# Design review: an antibody Fv against a Sphingomonas PilZ domain-containing protein

Target, whose residues carry no prefix: MSVQPIDAHEQRANLRLTLHAEGRLSEPYAGQHGIELLDISSTGARISTYRRFHTGQTLYLTVDQLRSIKCEVRWSRPGEVGVAFERPLHVAILEHLAAAHRT

Starting Fv, numbered sequentially along its heavy (H:) and light (L:) chains: VH: EVQLVQSGAEVKKPGSSVKVSCKASGYTSNNYSISWVRQAPGQGLEWMGVIAPIFDETNYAQKFQGRVTITADESTSTAYMELSSLRSEDTAVYYCARTDGDIKGVFDYWGQGTLVTVSS VL: NFMLTQPHSVSESPGKTVTISCTRSSGSIDDYPVQWYQQRPGSAPTTVIYENNKRASGVPDRFSGSIDSSSNSASLTISGLKTEDEADYYCQSKDSRTENFVFGGGTKLTVL

Co-folded model of the target and the binder:
Amino acid sequence: MSVQPIDAHEQRANLRLTLHAEGRLSEPYAGQHGIELLDISSTGARISTYRRFHTGQTLYLTVDQLRSIKCEVRWSRPGEVGVAFERPLHVAILEHLAAAHRT
Amino acid sequence: EVQLVQSGAEVKKPGSSVKVSCKASGYTSNNYSISWVRQAPGQGLEWMGVIAPIFDETNYAQKFQGRVTITADESTSTAYMELSSLRSEDTAVYYCARTDGDIKGVFDYWGQGTLVTVSS
Amino acid sequence: NFMLTQPHSVSESPGKTVTISCTRSSGSIDDYPVQWYQQRPGSAPTTVIYENNKRASGVPDRFSGSIDSSSNSASLTISGLKTEDEADYYCQSKDSRTENFVFGGGTKLTVL
Repeated sequence: MSVQPIDAHEQRANLRLTLHAEGRLSEPYAGQHGIELLDISSTGARISTYRRFHTGQTLYLTVDQLRSIKCEVRWSRPGEVGVAFERPLHVAILEHLAAAHRT
Repeated sequence: EVQLVQSGAEVKKPGSSVKVSCKASGYTSNNYSISWVRQAPGQGLEWMGVIAPIFDETNYAQKFQGRVTITADESTSTAYMELSSLRSEDTAVYYCARTDGDIKGVFDYWGQGTLVTVSS
Repeated sequence: NFMLTQPHSVSESPGKTVTISCTRSSGSIDDYPVQWYQQRPGSAPTTVIYENNKRASGVPDRFSGSIDSSSNSASLTISGLKTEDEADYYCQSKDSRTENFVFGGGTKLTVL
């Protein structure tokens, strides 16, 4: 009865957490600003921000004093940006965020 | 308070290179960027490029791509701009400018400027 | 990159109000905050307005900034004009596609 749109292996690797965590988003040339992290997976995040970004732009995400996570902008719309991580996050990072920011 | 102090004036021949330094004093944050901006005599401000040392990122204006190299040495709090293949139209005052922490590209701290004169 | 177009010069008498325009040639003026710098002869620029309309520390409240989306422009307004306001003024923004910072051409303000 699996109705998964992707294979089970890919689905296990792509767990997505919904949360409302404060963080910071850095433009490497123009400083940083506060944001709210809306969801996160091993490969990407959806972020609440009033800033607009260009698709393909490099940004750095910081949450819970974890090291900065290098991202690439996939899309930007008013109030929200979607990013992909350069490298998949270790599962321990997702577990930390789930424990610290339950919604 | 952050202060930016630049190296002294230089006179160069066409075809040579120049390297200008910009040393920060006072307390500094790790999360900053340094831009280089030049101003030819009687002309406006022209942005050349930027370095964000904590992220090891640089970006250059298209006009200077291939001739400019911007670097930083965090151990001495010093940024450098090197411009090669100098021409007479490169005669200008060269400024370094630093962003103000969390603010969107505001250049709140400027060096005093370095006059580079390119003449035969 | 887009261009930021400013008038070459403006002049006005002490006590009056002057407005310096800064028009963005392509893309929206709203895409990135506009800063304004003042430069006196022989000196480095200093910030007077950042984030469209916020005054830098020590800048009198007679300096103000604004954005007009319909004309795709920013403005610096100086009321109660004083002779010490005589300087060059530059607007500045960023092209997010290229990550290049862009300065306007500059405006010489003369106080007569």

All structures and binding outcomes here were predicted by computation, and none was measured.

## 1. H:I103L/L:E99V

The double mutant H:I103L/L:E99V scored below the starting design, which remained the template. It reshaped a hydrophobic side chain in CDR-H3 and removed a negative charge from CDR-L3. Neither Fv could be placed reliably on the target, so contacts could not explain the drop.

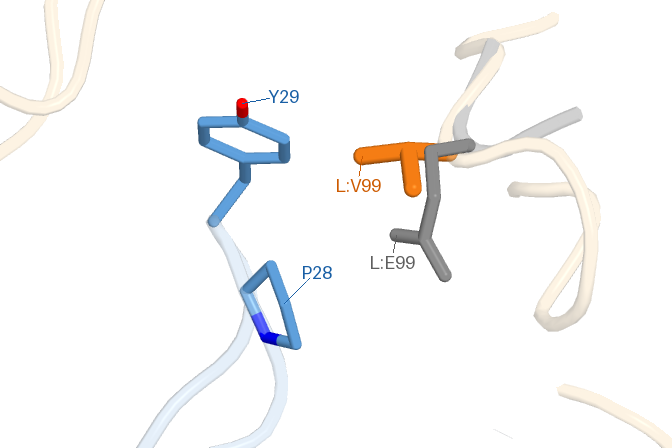
L:E99V near target P28 and Y29, with the old binder laid onto the new pose (old side chain gray, new one orange, target residues blue). In every panel, a dashed line is a polar contact in that particular model; the text goes by what most predictions agree on, which may be fewer bonds.

## 2. H:T99I

H:T99I, in CDR-H3, scored about level with the template and was not kept. The isoleucine rested against target A30, whereas the template's placement was uncertain. This nonpolar contact brought no clear advantage.

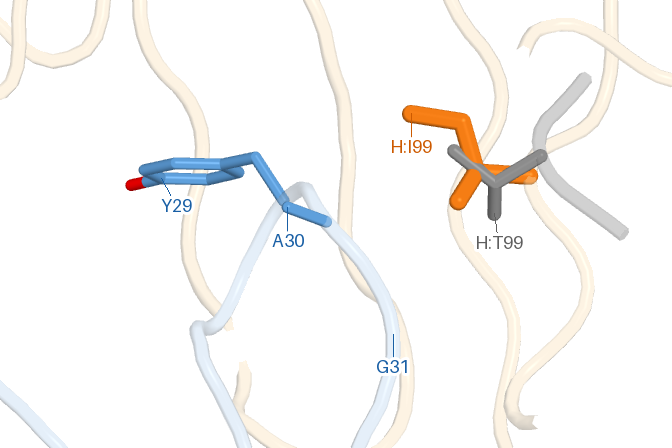
H:T99I beside target Y29, A30 and G31.

## 3. L:K94V

With L:K94V the score hardly moved, and the template stayed. Exchanging this CDR-L3 lysine for a small, neutral side chain still left the Fv without a dependable pose, so there were no contacts to compare.

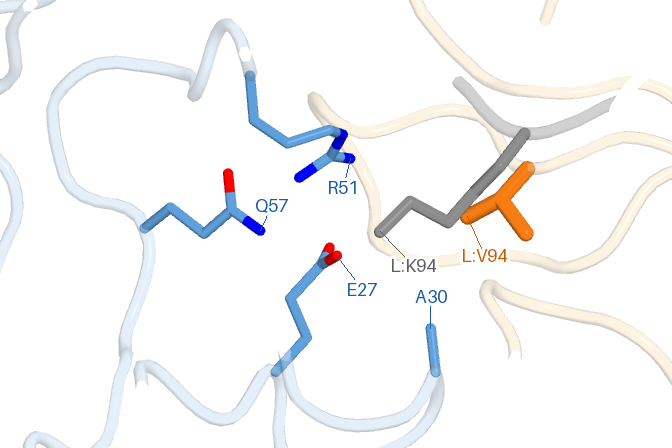
L:K94V with target E27, A30, R51 and Q57.

## 4. H:K104Y

H:K104Y scored above the template and replaced it. The complex now had a credible pose, in which the CDR-H3 tyrosine lay against target Q32, H33 and R51 and hydrogen-bonded to H33. An aromatic ring with a polar tip probably suited this patch better than a flexible lysine, whose charge would oppose that of R51.

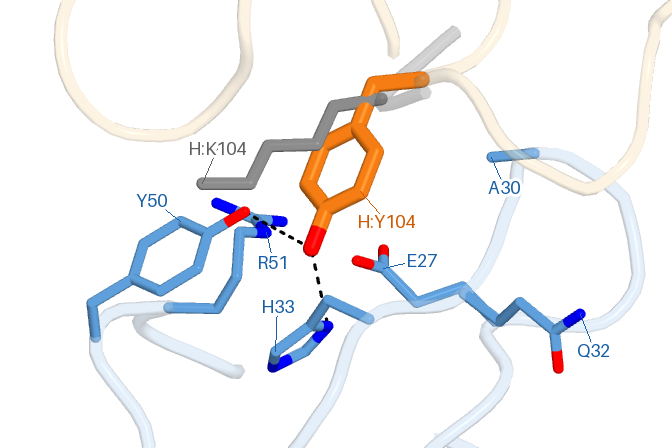
H:K104Y among target E27, Q32, H33 and R51.

## 5. L:Y32E

L:Y32E, in CDR-L1, scored far above the template and was carried forward. The tyrosine had touched target A30 and R51, while the glutamate formed a salt bridge with R51. H:Y104 moved its hydrogen bond from H33 to R51, and H:A52 gained contact with P28.

Pairing with the arginine apparently outweighed several costs: L:E32 sat near the similarly charged E27, L:K94 came close to R51, and L:E99 lost its hydrogen bond to Q57.

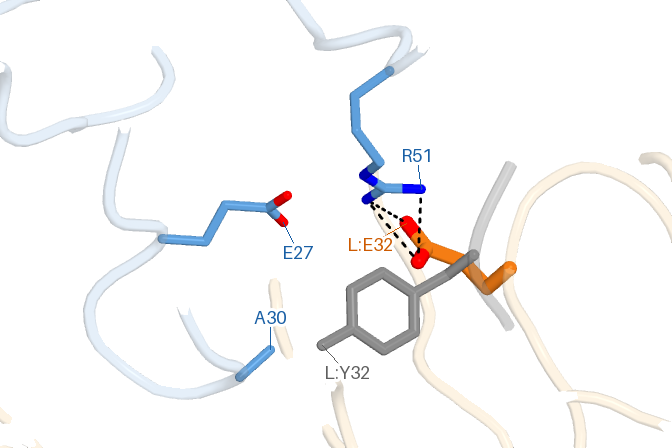
L:Y32E with target E27, A30 and R51.

## 6. H:G101S

The CDR-H3 mutant H:G101S roughly tied with the template and was set aside. Serine preserved the glycine's backbone-to-backbone hydrogen bond with target Q32 and added some packing against that residue. The position seemed to have room for a side chain, though this small one earned little.

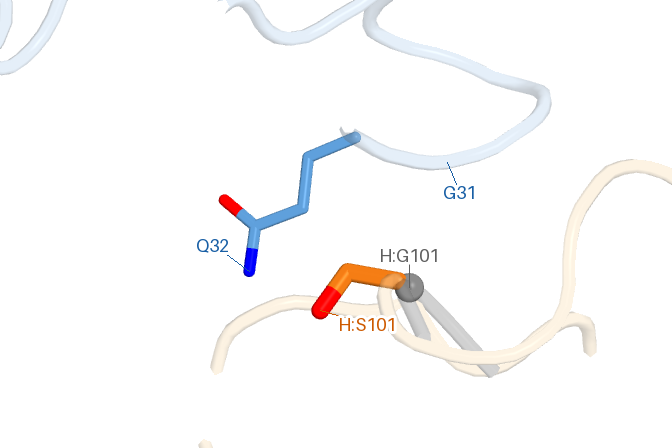
H:G101S next to target G31 and Q32.

## 7. H:F55Y

H:F55Y made little difference to the score, so phenylalanine stayed in CDR-H2. Both rings covered target S26, P28 and Y60, and the tyrosine also hydrogen-bonded to S26. That bond may only have repaid the cost of taking the hydroxyl out of water.

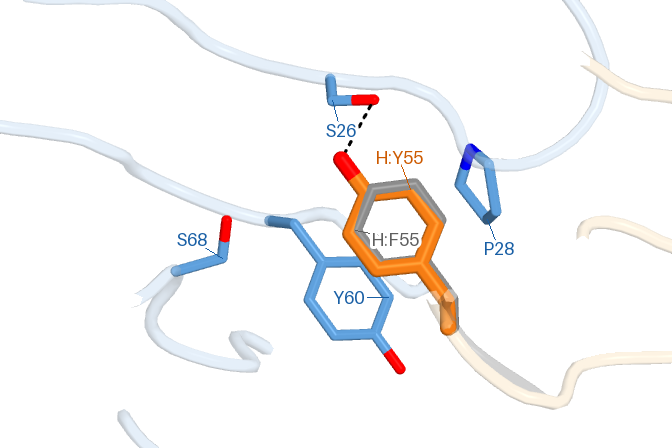
H:F55Y with target S26, P28 and Y60.

## 8. H:T99N

H:T99N became the new template by scoring above the old one. Threonine had only grazed target Y29, but asparagine lay against A30 and hydrogen-bonded to its backbone. H:Y104 also regained contact with H33. Isoleucine had reached A30 without benefit, which suggested that the amide's hydrogen bond mattered, although that comparison involved an earlier template.

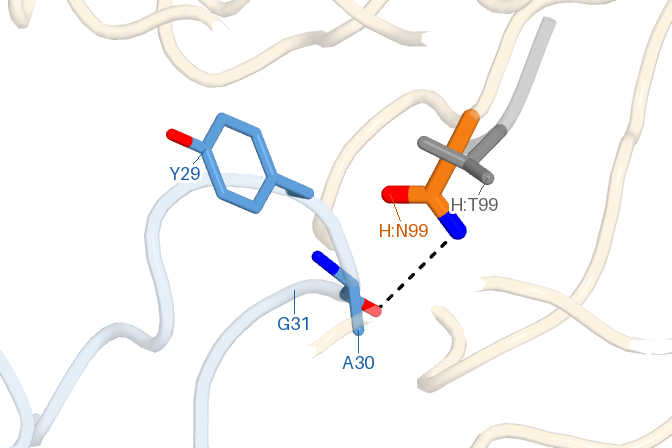
H:T99N beside target Y29, A30 and G31.

## 9. H:I103R/H:G105K

Together, H:I103R/H:G105K scored far below the template and were dropped. In CDR-H3, H:I103 had brushed target A30, and the arginine found no stable partner. H:G105 had made a backbone-to-backbone hydrogen bond with A30, which the lysine merely skimmed. The bond from H:N99 to A30 also disappeared, as did the contacts of H:Y104 with H33 and L:K94 with A30.

The loop may have needed glycine to approach so closely, but neither mutation was tested alone.

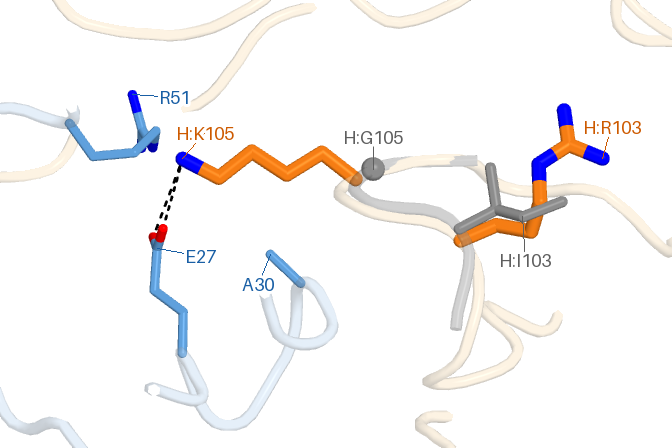
H:I103R/H:G105K with target E27, A30 and R51.

## 10. H:N31D/H:S33N

The CDR-H1 pair H:N31D/H:S33N fell far below the template and was not kept. H:N31 had lightly touched target S26 and Q32, and the aspartate made no lasting contact. H:N33 retained the serine's packing and backbone-directed hydrogen bond at Y29, and added a bond to the backbone of P28.

However, H:N99 lost its hold on A30, and H:E57 left P28. The larger residue at H:33 may have displaced its neighbors, though its effect could not be separated from that of the new charge.

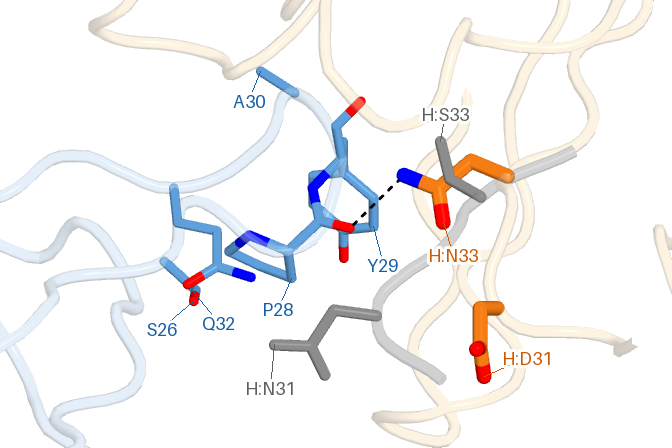
H:N31D/H:S33N near target S26, P28, Y29 and Q32.

## 11. H:A52F

H:A52F scored far below the template, which kept its alanine. That CDR-H2 methyl group had fitted against target P28 and Y29, and with phenylalanine the Fv could no longer be positioned with confidence. The ring was most likely too large for the space.

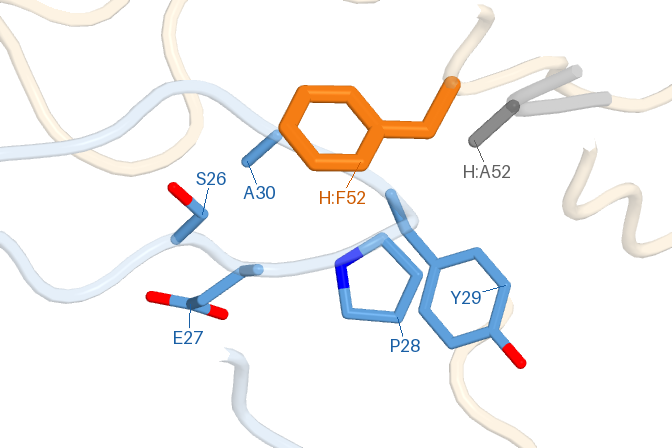
H:A52F beside the target stretch from S26 to A30.

## 12. H:F55V

H:F55V took the score far below the template's and was discarded. Of the ring's partners, target S26, P28 and Y60, valine reached only Y60. Nearby H:E57 lost its packing against P28 and Y60 and its hydrogen bond to Y60. A new backbone bond between H:Y104 and Q32 evidently did not make up for the uncovered surface.

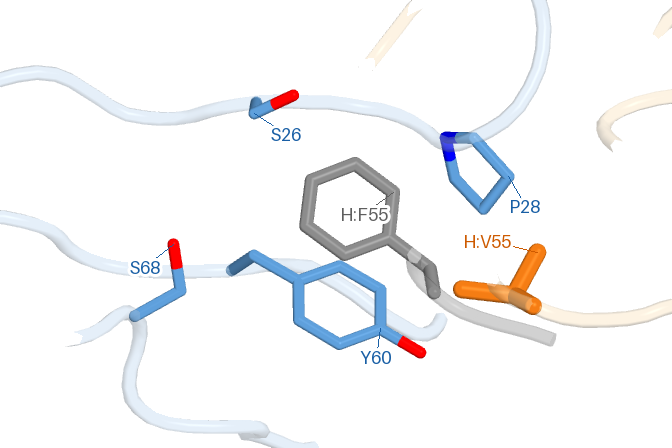
H:F55V with target S26, P28 and Y60.

## 13. H:Y104H

The H:Y104H mutant scored below the template, so tyrosine was retained. By this stage the tyrosine hydrogen-bonded to target E27 and R51 and lay against both, along with A30, G31 and H33. Histidine kept only the packing with E27 and A30, and H:N99 lost its bond to A30. The shorter side chain probably could not span the patch.

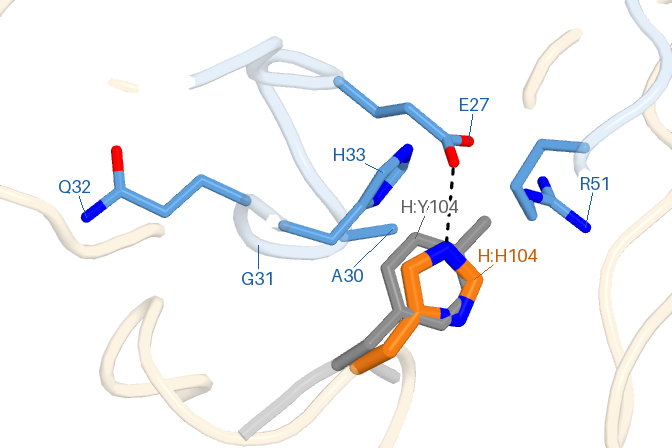
H:Y104H among target E27, A30, G31, H33 and R51.

## 14. H:N31T

H:N31T came out about even with the template and was not adopted. Threonine replaced glancing contacts at target S26 and Q32 with a hydrogen bond to Q32, while the backbone of L:D31 lost its bond to R51. The gain and the loss may have cancelled.

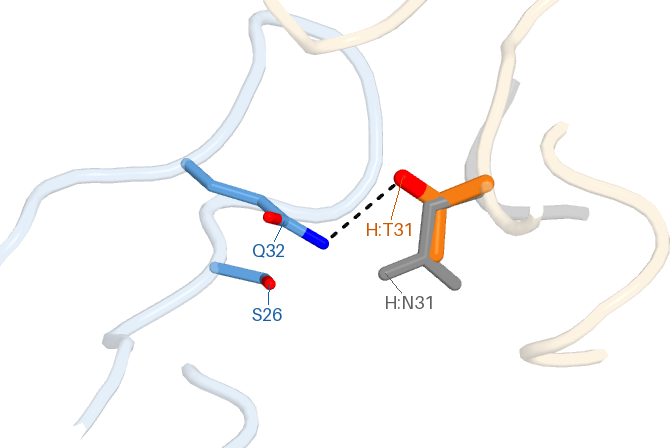
H:N31T next to target S26 and Q32.

## 15. H:N59F

H:N59F, in CDR-H2, scored far below the template and was rejected. Phenylalanine touched target Y29 as asparagine had, but Y29 lost its contact with H:A52 and its hydrogen bond to the backbone of H:T58. H:Y104 also parted from H33, although H:D102 gained a bond to Q32. The extra bulk probably disturbed the fit around Y29.

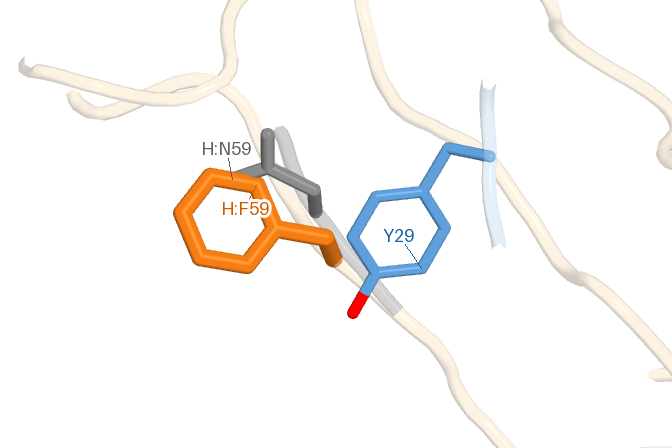
H:N59F beside target Y29.

## 16. H:G101Y/L:K94Y

H:G101Y/L:K94Y scored above the template, and both mutations were carried forward. H:Y101 kept the backbone bond with target Q32, lay across P28, G31 and Q32, and hydrogen-bonded to the backbone of P28. L:Y94 still touched A30, giving up the lysine's salt bridge with E27 but also removing its positive charge from beside R51.

Elsewhere, H:D102 bonded to Q32, L:E32 no longer sat close to E27, and L:D31 lost its backbone bond to R51. Added packing, reduced repulsion or both could have helped, as neither tyrosine was tested alone.

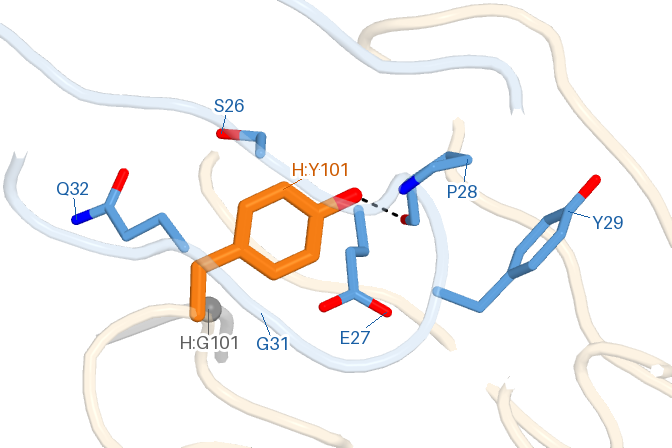
H:G101Y with target P28, G31 and Q32.

## 17. H:F55V

Repeated on the new template, H:F55V scored below it and was not kept. Valine again held target Y60 but missed S26 and P28, and H:E57 again lost P28. The penalty was smaller than before, perhaps because H:E57 kept its hold on Y60 and H:Y101 now also covered P28.

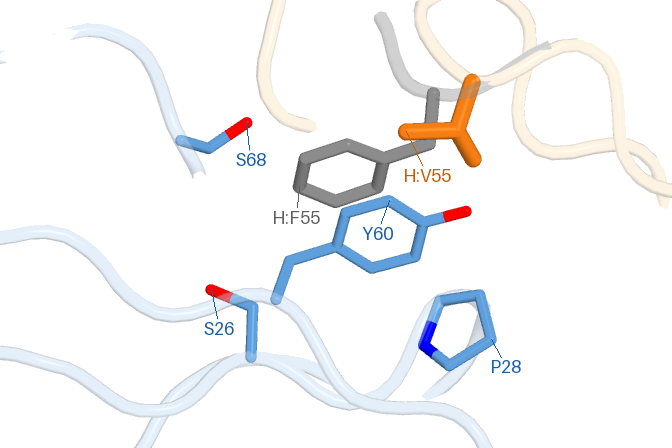
H:F55V near target S26, P28, Y60 and S68.

## The final design and what the target wants

The best design was mutant 16, carrying H:T99N/H:G101Y/H:K104Y/L:Y32E/L:K94Y. It scored far above the start, and its interface was predicted with confidence.

Final sequence: VH: EVQLVQSGAEVKKPGSSVKVSCKASGYTSNNYSISWVRQAPGQGLEWMGVIAPIFDETNYAQKFQGRVTITADESTSTAYMELSSLRSEDTAVYYCARNDYDIYGVFDYWGQGTLVTVSS VL: NFMLTQPHSVSESPGKTVTISCTRSSGSIDDEPVQWYQQRPGSAPTTVIYENNKRASGVPDRFSGSIDSSSNSASLTISGLKTEDEADYYCQSYDSRTENFVFGGGTKLTVL

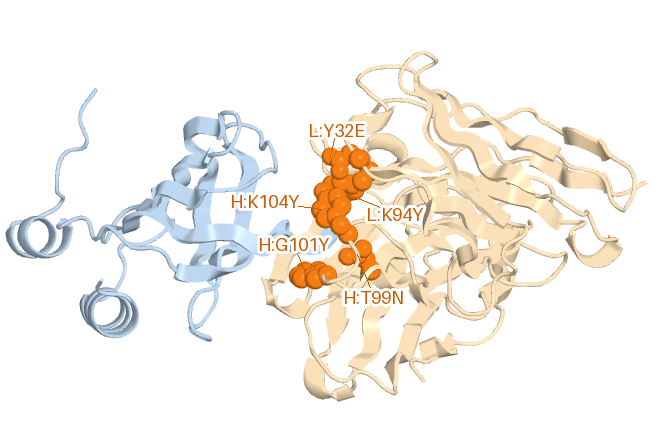
The final complex, with the target pale blue, the binder pale orange and the side chains that differ from the start as orange spheres.

The predictions favored a binder that closely followed the target from S26 to H33 and engaged its backbone. Asparagine at H:99 and glycine at H:105 bonded to the backbone of A30, while compact residues at H:S33, H:A52 and H:N59 fitted around Y29. For R51, they favored an acid at L:32, together with a tyrosine at H:104 that also reached E27. The S26, P28 and Y60 surface preferred an aromatic ring at H:55, either phenylalanine or tyrosine, with H:E57 alongside bonding to Y60 and pairing with K70. Tyrosines at H:101 and L:94 were favored as a pair.

The predictions disfavored large rings at H:52 and H:59, smaller side chains at H:55 and H:104, and the combinations H:I103R/H:G105K, H:N31D/H:S33N and, on the starting design, H:I103L/L:E99V. Extra hydrogen bonds from H:31 or H:55 did little for predicted binding, and preserving the fit around P28, Y29 and A30 appeared to matter much more.